# Substitutions in a minibinder against a TerB family protein

The target was a TerB family tellurite resistance protein from Dyadobacter.

Target sequence: MTSINGNNFSEAGNGYFQNRIRNYIQQYHPDLLDKGDDFEGKIKAWSEDTIDHVLTLEKEGFQSTEAIEQSLARTLESISSPIGTLRDFIIENEDTIQQLTGISDVSDRELLLKLLPLVHTEIETVEFSTSPSDISDAKAHLLRKISLTLLQRN

Starting binder sequence: MSEEERRREFEAAVEELNRRLRAEGMPPLDPEERARLRRLFRRYADPDESPEEYVRNFYVLLKLLRRRR

Predicted complex (target, then binder):
Amino acid sequence: MTSINGNNFSEAGNGYFQNRIRNYIQQYHPDLLDKGDDFEGKIKAWSEDTIDHVLTLEKEGFQSTEAIEQSLARTLESISSPIGTLRDFIIENEDTIQQLTGISDVSDRELLLKLLPLVHTEIETVEFSTSPSDISDAKAHLLRKISLTLLQRN
Amino acid sequence: MSEEERRREFEAAVEELNRRLRAEGMPPLDPEERARLRRLFRRYADPDESPEEYVRNFYVLLKLLRRRR
């Protein structure tokens, strides 16, 4: 029988982090939902990794709130997707996108949904690897293609 | 709910969390911890989740983590 305290934290942590991760993916990486035969399995694995990292940081002397913040951020920042890249582009370039498309006064999610059909091919053809440097290169390439497509369609 | 009202409700929820921590013999959140919780709330709370719900769920997790020590 495992420790009651260890079981209670792992159970509460899994509930908390799974919900945070699920909601984050639904808002910012919805393309991962479309690929997800094992969507709940991925969320569970990310939550377990987050819990492990929290406990690691606590052993290193971090305050509990800092360990939670850094571990969740680490997990969520590791999640990459082509649609997430478009969303980041929108957030970083809202004024320019508004000028190019004439779309204004909408939420980031509404803008994403309106832009996605315009750059669908670019989004569907890009592949992200697990290597951080390759992911960075793929993101830069995708952003260039998105920018060119939006300029052409105006 | 406006973002200003949401922010005020968040700060009130944190004051209640600190009251509960003290009542249970645990230290309240210091200013840096409060700032971290504020960042977590701003970045990761669901739009439909009230500040009180978010802080309450965090409080349960924090208690369990602190009591492991």

All structures and binding outcomes described here were computed, and none was measured.

## 1. D46S and Y54K

Together, D46S and Y54K were predicted to impair binding relative to the starting design, which remained the parent. The binder's loop residue Asp46 had hydrogen-bonded to target Asn23, while Tyr54 in its third helix had hydrogen-bonded to target Tyr16 and rested against Arg20. Lysine may have been repelled by that arginine, although neither substitution was tested alone.

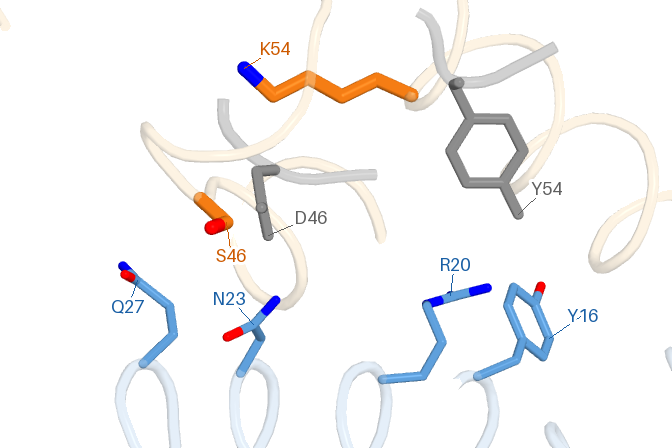
D46S and Y54K near target Tyr16, Arg20 and Asn23, with old side chains gray, new ones orange and target residues blue. These views use one predicted model apiece and draw its polar contacts as dashes; the description keeps to bonds found in a majority of the models.

## 2. E33Q, R36H and Y54R

This design, carrying E33Q, R36H and Y54R, was expected to reduce affinity. In the binder's second helix, Glu33 and Arg36 had both contacted target Gln63 and Thr65, and Arg36 had formed a salt bridge with target Glu66. Histidine, shorter and mostly neutral, probably could not keep that bridge. Y54R again put a positive charge near target Arg20.

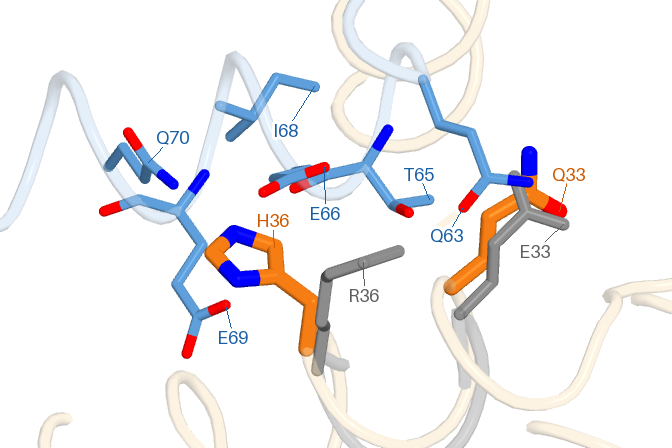
R36H and E33Q overlaid on the parent's pose, with target Gln63, Thr65, Glu66 and Glu69.

## 3. P47A and E49N

The loop substitutions P47A and E49N were predicted to be harmful. Binder Pro47 had only grazed target Gln27, but binder Glu49 had formed a salt bridge with target Arg20. Losing that charge pair, loosening the loop by removing proline, or both could have been responsible.

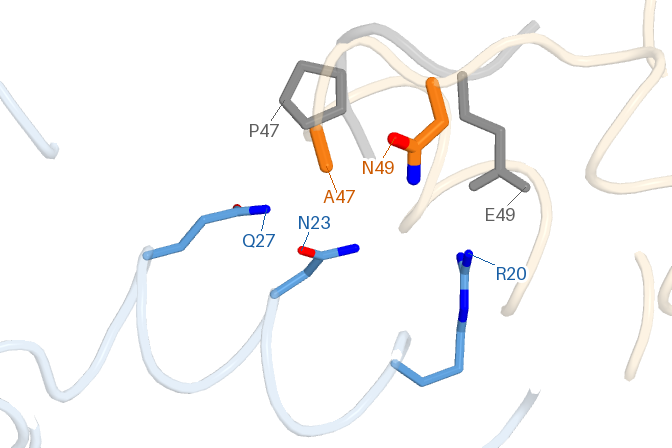
E49N and P47A overlaid on the parent's pose, with target Arg20, Asn23 and Gln27.

## 4. R39Y and E49K

Combining R39Y with E49K was predicted to impair binding. Each removed one partner of a salt bridge: binder Arg39 had paired with target Glu69, and binder Glu49 with target Arg20. Tyrosine offered no charge and lysine a reversed one, so neither was likely to substitute well.

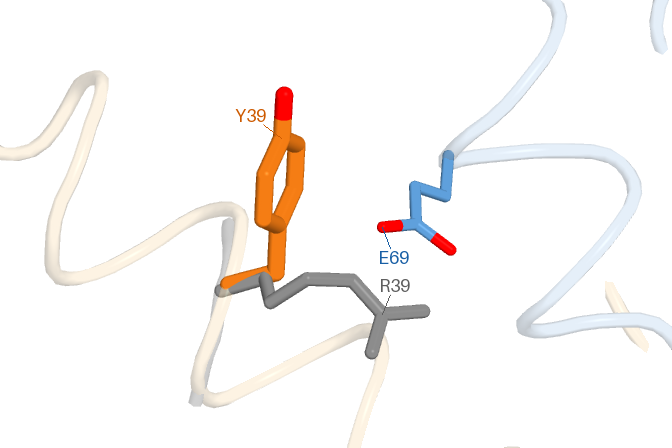
R39Y overlaid on the parent's pose, beside target Glu69.

## 5. D30H and R66N

D30H with R66N was predicted to improve binding, and this design became the parent. Binder Asn66 hydrogen-bonded to target Ser64, which arginine had only brushed, while binder His30 gave up aspartate's hydrogen bond to target Gln63.

Elsewhere, binder Glu3, Arg42 and Arg43 gained contacts with target Ser107, Glu94 and Arg87, respectively, and binder Glu33 and Arg36 lost some packing. With changes so dispersed, no single contact could be credited.

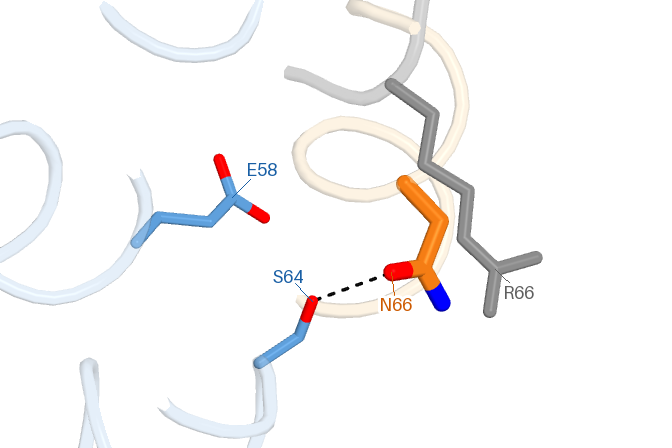
R66N beside target Glu58 and Ser64.

## 6. R56V, F58W and L65E

R56V, F58W and L65E were expected to reduce affinity sharply. Binder Leu65 had nestled among target Phe9, Val54, Glu58, Ser64 and Ile68, so glutamate would have faced a largely nonpolar patch and a like charge. Tryptophan may also have crowded target Thr65 and Ile68, where binder Phe58 had fitted. Binder Arg56 had made no lasting target contact.

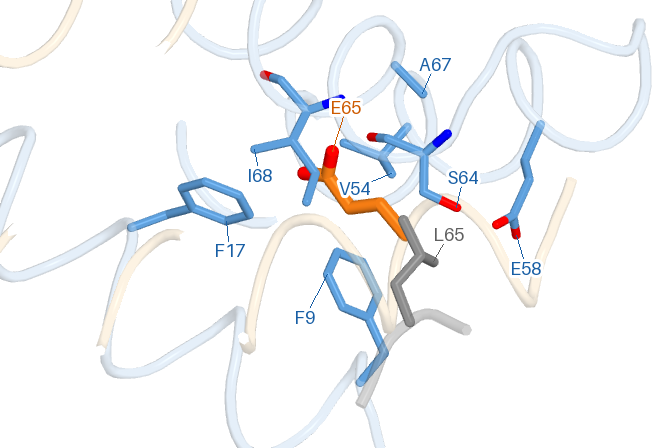
L65E overlaid on the parent's pose, among target Phe9, Val54, Glu58 and Ile68.

## 7. R39I and F58K

The pair R39I and F58K was predicted to be harmful. Isoleucine could not reproduce the salt bridge from binder Arg39 to target Glu69. Lysine replaced the ring lying against target Thr65 and Ile68 with a flexible, charged chain, probably a poor cover for their nonpolar surfaces.

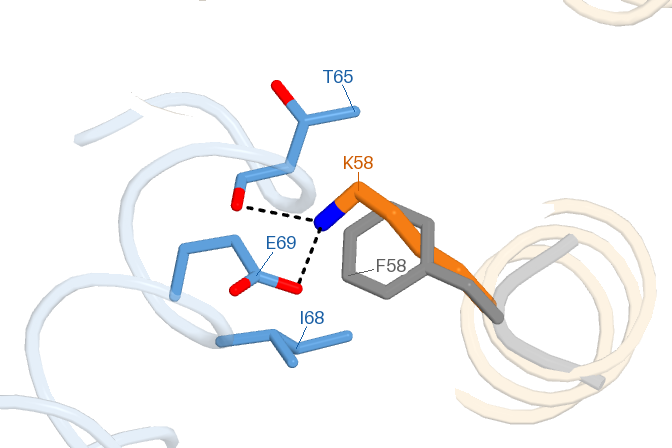
F58K near target Thr65, Ile68 and Glu69.

## 8. E49A and L61Y

E49A and L61Y were predicted to impair binding severely. Binder Leu61 had occupied a hydrophobic patch formed by target Phe9, Ala12, Tyr16 and Ile68, which may have lacked room for tyrosine's ring and polar hydroxyl. Alanine also removed the charge that had paired with target Arg20.

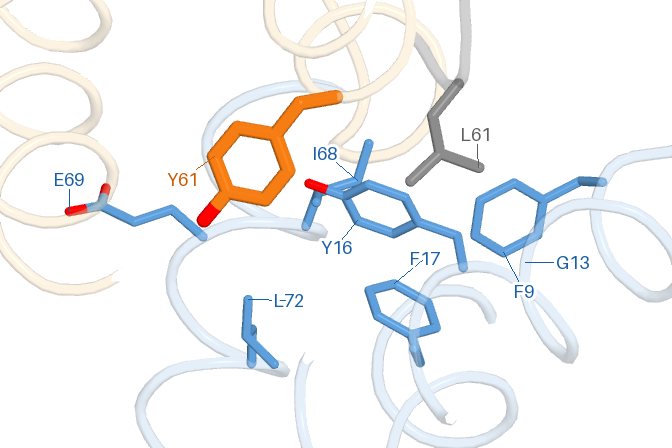
L61Y overlaid on the parent's pose, among target Phe9, Tyr16, Phe17 and Ile68.

## 9. Y44M and L65V

Introducing Y44M and L65V was expected to reduce affinity greatly. Binder Tyr44 had lain against target Tyr24, Leu72 and Leu76, offering a broad, flat face that methionine lacked. Valine, shorter than leucine and less favorable in a helix, may have underfilled the site around target Phe9 and Val54. Hydrophobicity alone was apparently insufficient.

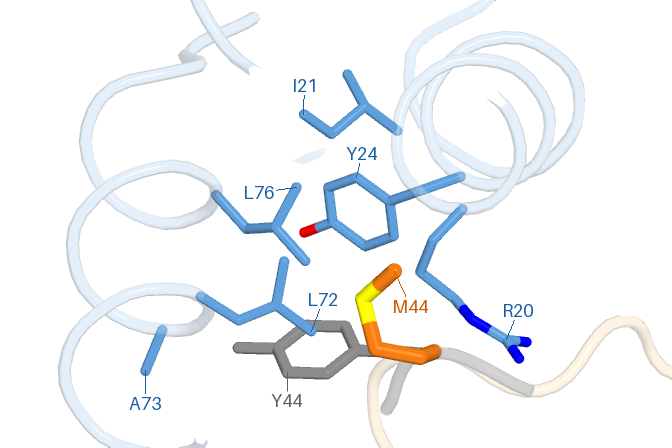
Y44M overlaid on the parent's pose, with target Tyr24, Leu72 and Leu76.

## 10. S2N, L61W and L64I

The combination of S2N, L61W and L64I was predicted to be very harmful. Binder Ser2 had made only glancing contact with target Asp105, whereas both leucines had leaned on target Phe9. A second poor result with a large aromatic at binder position 61 suggested limited space there, though isoleucine's different branching at 64 could have contributed.

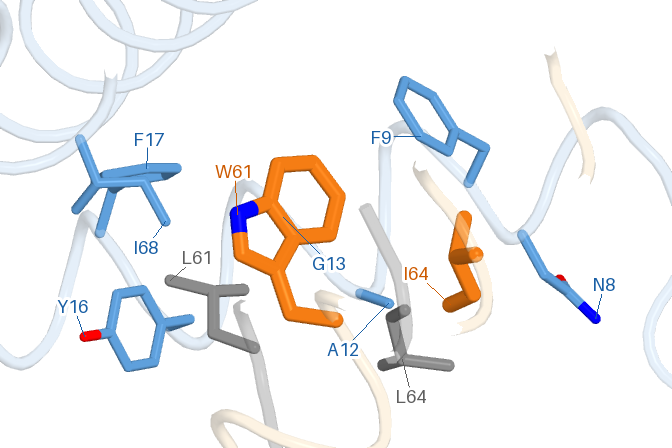
L61W and L64I near target Asn8, Phe9, Tyr16 and Ile68.

## 11. R43D and F58W

R43D plus F58W was predicted to impair binding strongly. Binder Arg43 had formed a salt bridge with target Asp88 and contacted Ile91 and Arg87, despite sharing the latter's charge. Aspartate would have turned the attraction to Asp88 into repulsion. Tryptophan may again have been too bulky at binder position 58, but its effect was not isolated.

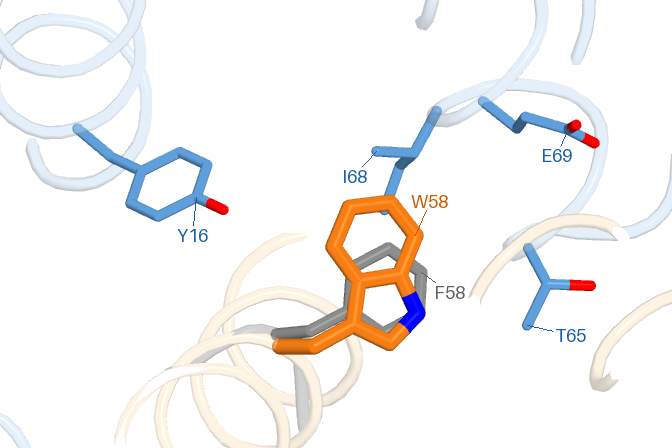
F58W overlaid on the parent's pose, with target Tyr16, Thr65 and Ile68.

## 12. R42K and A45L

R42K and A45L were expected to reduce affinity by a wide margin. Binder Arg42 had formed salt bridges with target Glu94 and Asp108, and binder Ala45 had just reached target Arg20. Lysine kept the charge, so leucine's bulk in the loop was a plausible cause. However, the design could not be placed reliably on the target, and the contacts left the size of the loss unexplained.

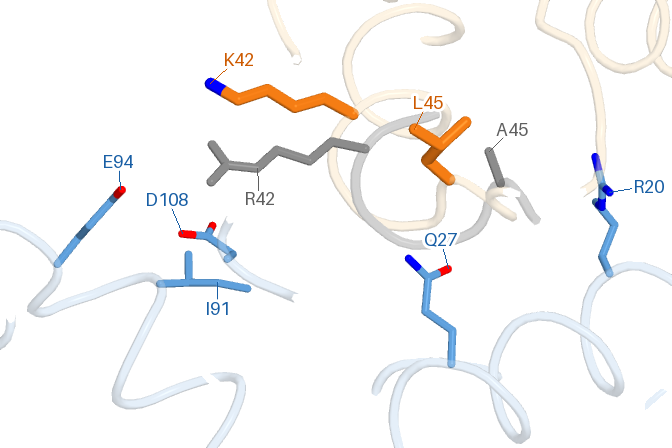
R42K and A45L with target Arg20, Gln27, Glu94 and Asp108.

## 13. D46P, N57S and N66R

D46P, N57S and N66R were predicted to improve binding greatly, and all were carried into the new parent. Binder Pro46 lay against target Asn23 and Gln27, giving up aspartate's hydrogen bond to Asn23 and the salt bridge it had made in the parent with target Arg20. The neighboring binder Ala45 gained a backbone hydrogen bond to target Tyr28, suggesting that proline held the loop in a better-fitting shape.

Binder Ser57 settled against target Tyr16, which asparagine had scarcely reached. Restoring binder Arg66 sacrificed the hydrogen bond to target Ser64, while binder Arg42 lost its bridge to target Glu94 and binder Arg43 its contact with target Ile91. Those interactions thus appeared dispensable, although the gain could not be assigned to any one substitution.

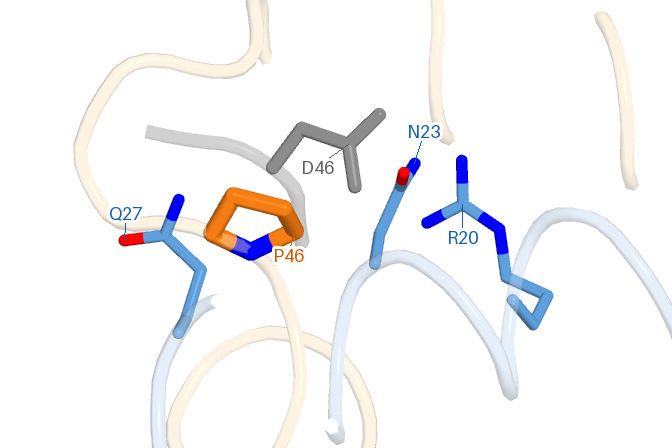
D46P beside target Arg20, Asn23 and Gln27.

## 14. H30D and R42E

H30D together with R42E was expected to enhance affinity, making this design the parent. The restored binder Asp30 lightly touched target Gln63, where histidine had made no stable contact. Binder position 42 had no persistent target partner before or after.

Binder Glu33 regained contact with target Gln63, and binder Arg36 gained hydrogen bonds to target Gln63 and Thr65 while losing a salt bridge to Glu69. Binder Leu37 and Leu40 lost contacts with target Glu69 and Ala73, respectively. The benefit may have been indirect, arising from a reseating of the second helix.

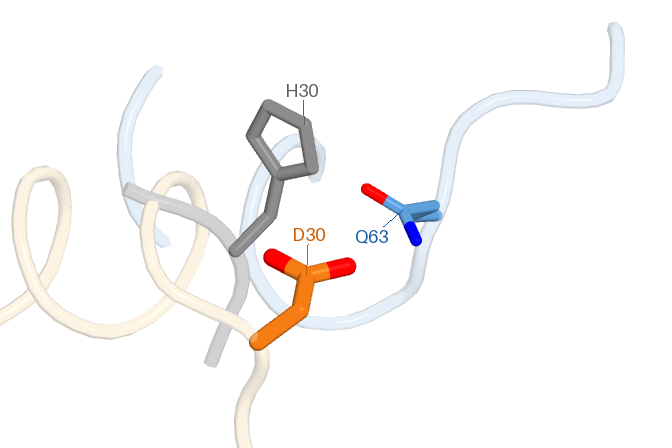
H30D beside target Gln63.

## 15. R39K and L65G

Pairing R39K with L65G was predicted to be highly harmful. Lysine retained the positive charge facing target Glu69, though with less reach. Glycine was the more drastic substitution, removing the whole side chain that had covered target Phe9, Val54 and Ile68 and probably destabilizing the binder's third helix.

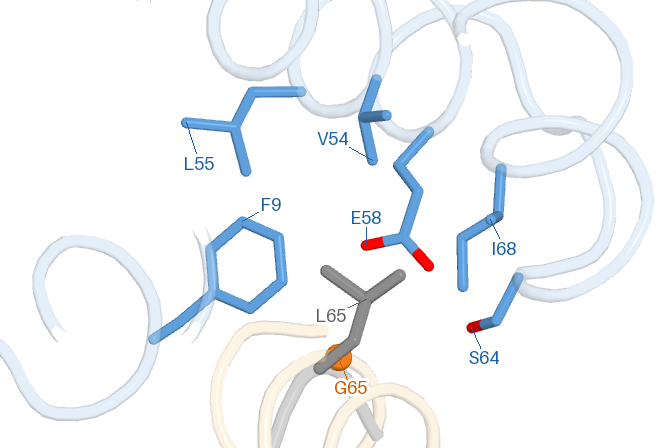
L65G overlaid on the parent's pose, among target Phe9, Val54, Glu58 and Ile68.

## 16. R36K, F58R and L62F

R36K, F58R and L62F were predicted to impair binding severely. All three original binder residues had contacted target Thr65. Lysine probably could not match arginine's simultaneous bonds to target Gln63, Thr65 and Glu66. F58R brought a charge toward target Ile68, and L62F added bulk beside Thr65, so any of them could have contributed.

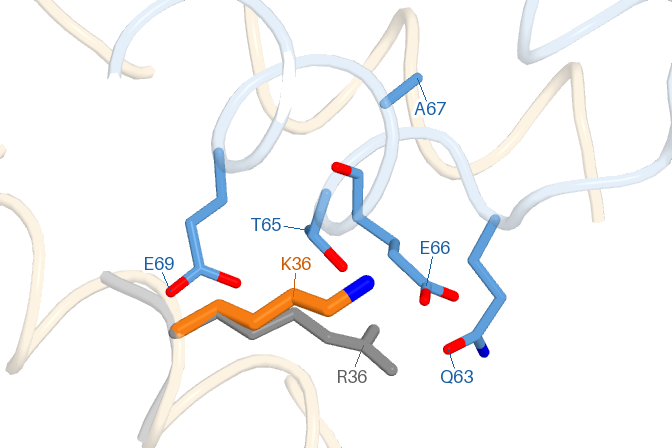
R36K overlaid on the parent's pose, with target Gln63, Thr65, Glu66 and Glu69.

## The resulting binder

Design 14 was the best overall and was predicted to bind far better than the starting design. Because positions 30 and 66 had reverted, it differed only by R42E, D46P and N57S.

Final sequence: MSEEERRREFEAAVEELNRRLRAEGMPPLDPEERARLRRLFERYAPPDESPEEYVRSFYVLLKLLRRRR

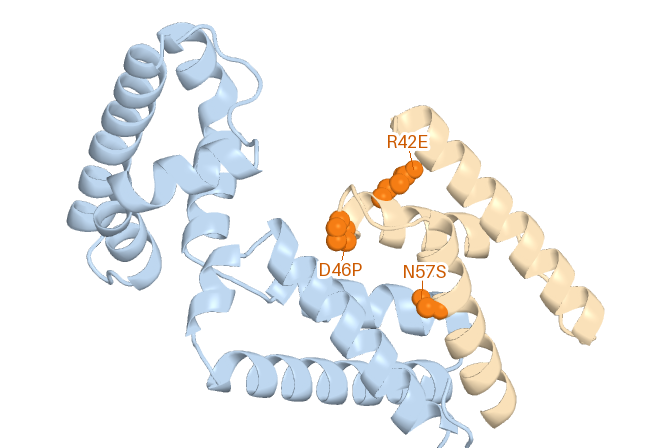
The final complex, with the target pale blue, the binder pale orange and the side chains of R42E, D46P and N57S as orange spheres.

## What this target wants from a binder

Because substitutions always came in groups, preferences at single positions remained inferences. The predictions favored a closely fitted hydrophobic face on the binder's third helix, with Phe58 against target Thr65 and Ile68, and leucines at 61, 64 and 65 around target Phe9. They also favored an aromatic residue at binder position 44, against target Tyr24 and Leu76.

Around that core, the preferred designs kept complementary charges: binder Arg36 with target Glu66, binder Arg39 with target Glu69, and binder Glu49 with target Arg20, which also supported binder Tyr54. The largest predicted gain included a proline at binder position 46, beside target Asn23 and Gln27, and a small serine at 57, against target Tyr16.

The predictions disfavored designs with positive charge at binder positions 54 or 58, tryptophan at 58, large aromatics at 61, a smaller or charged residue at 65, or no acid at 49. Designs containing R43D or A45L also fared poorly, for less certain reasons.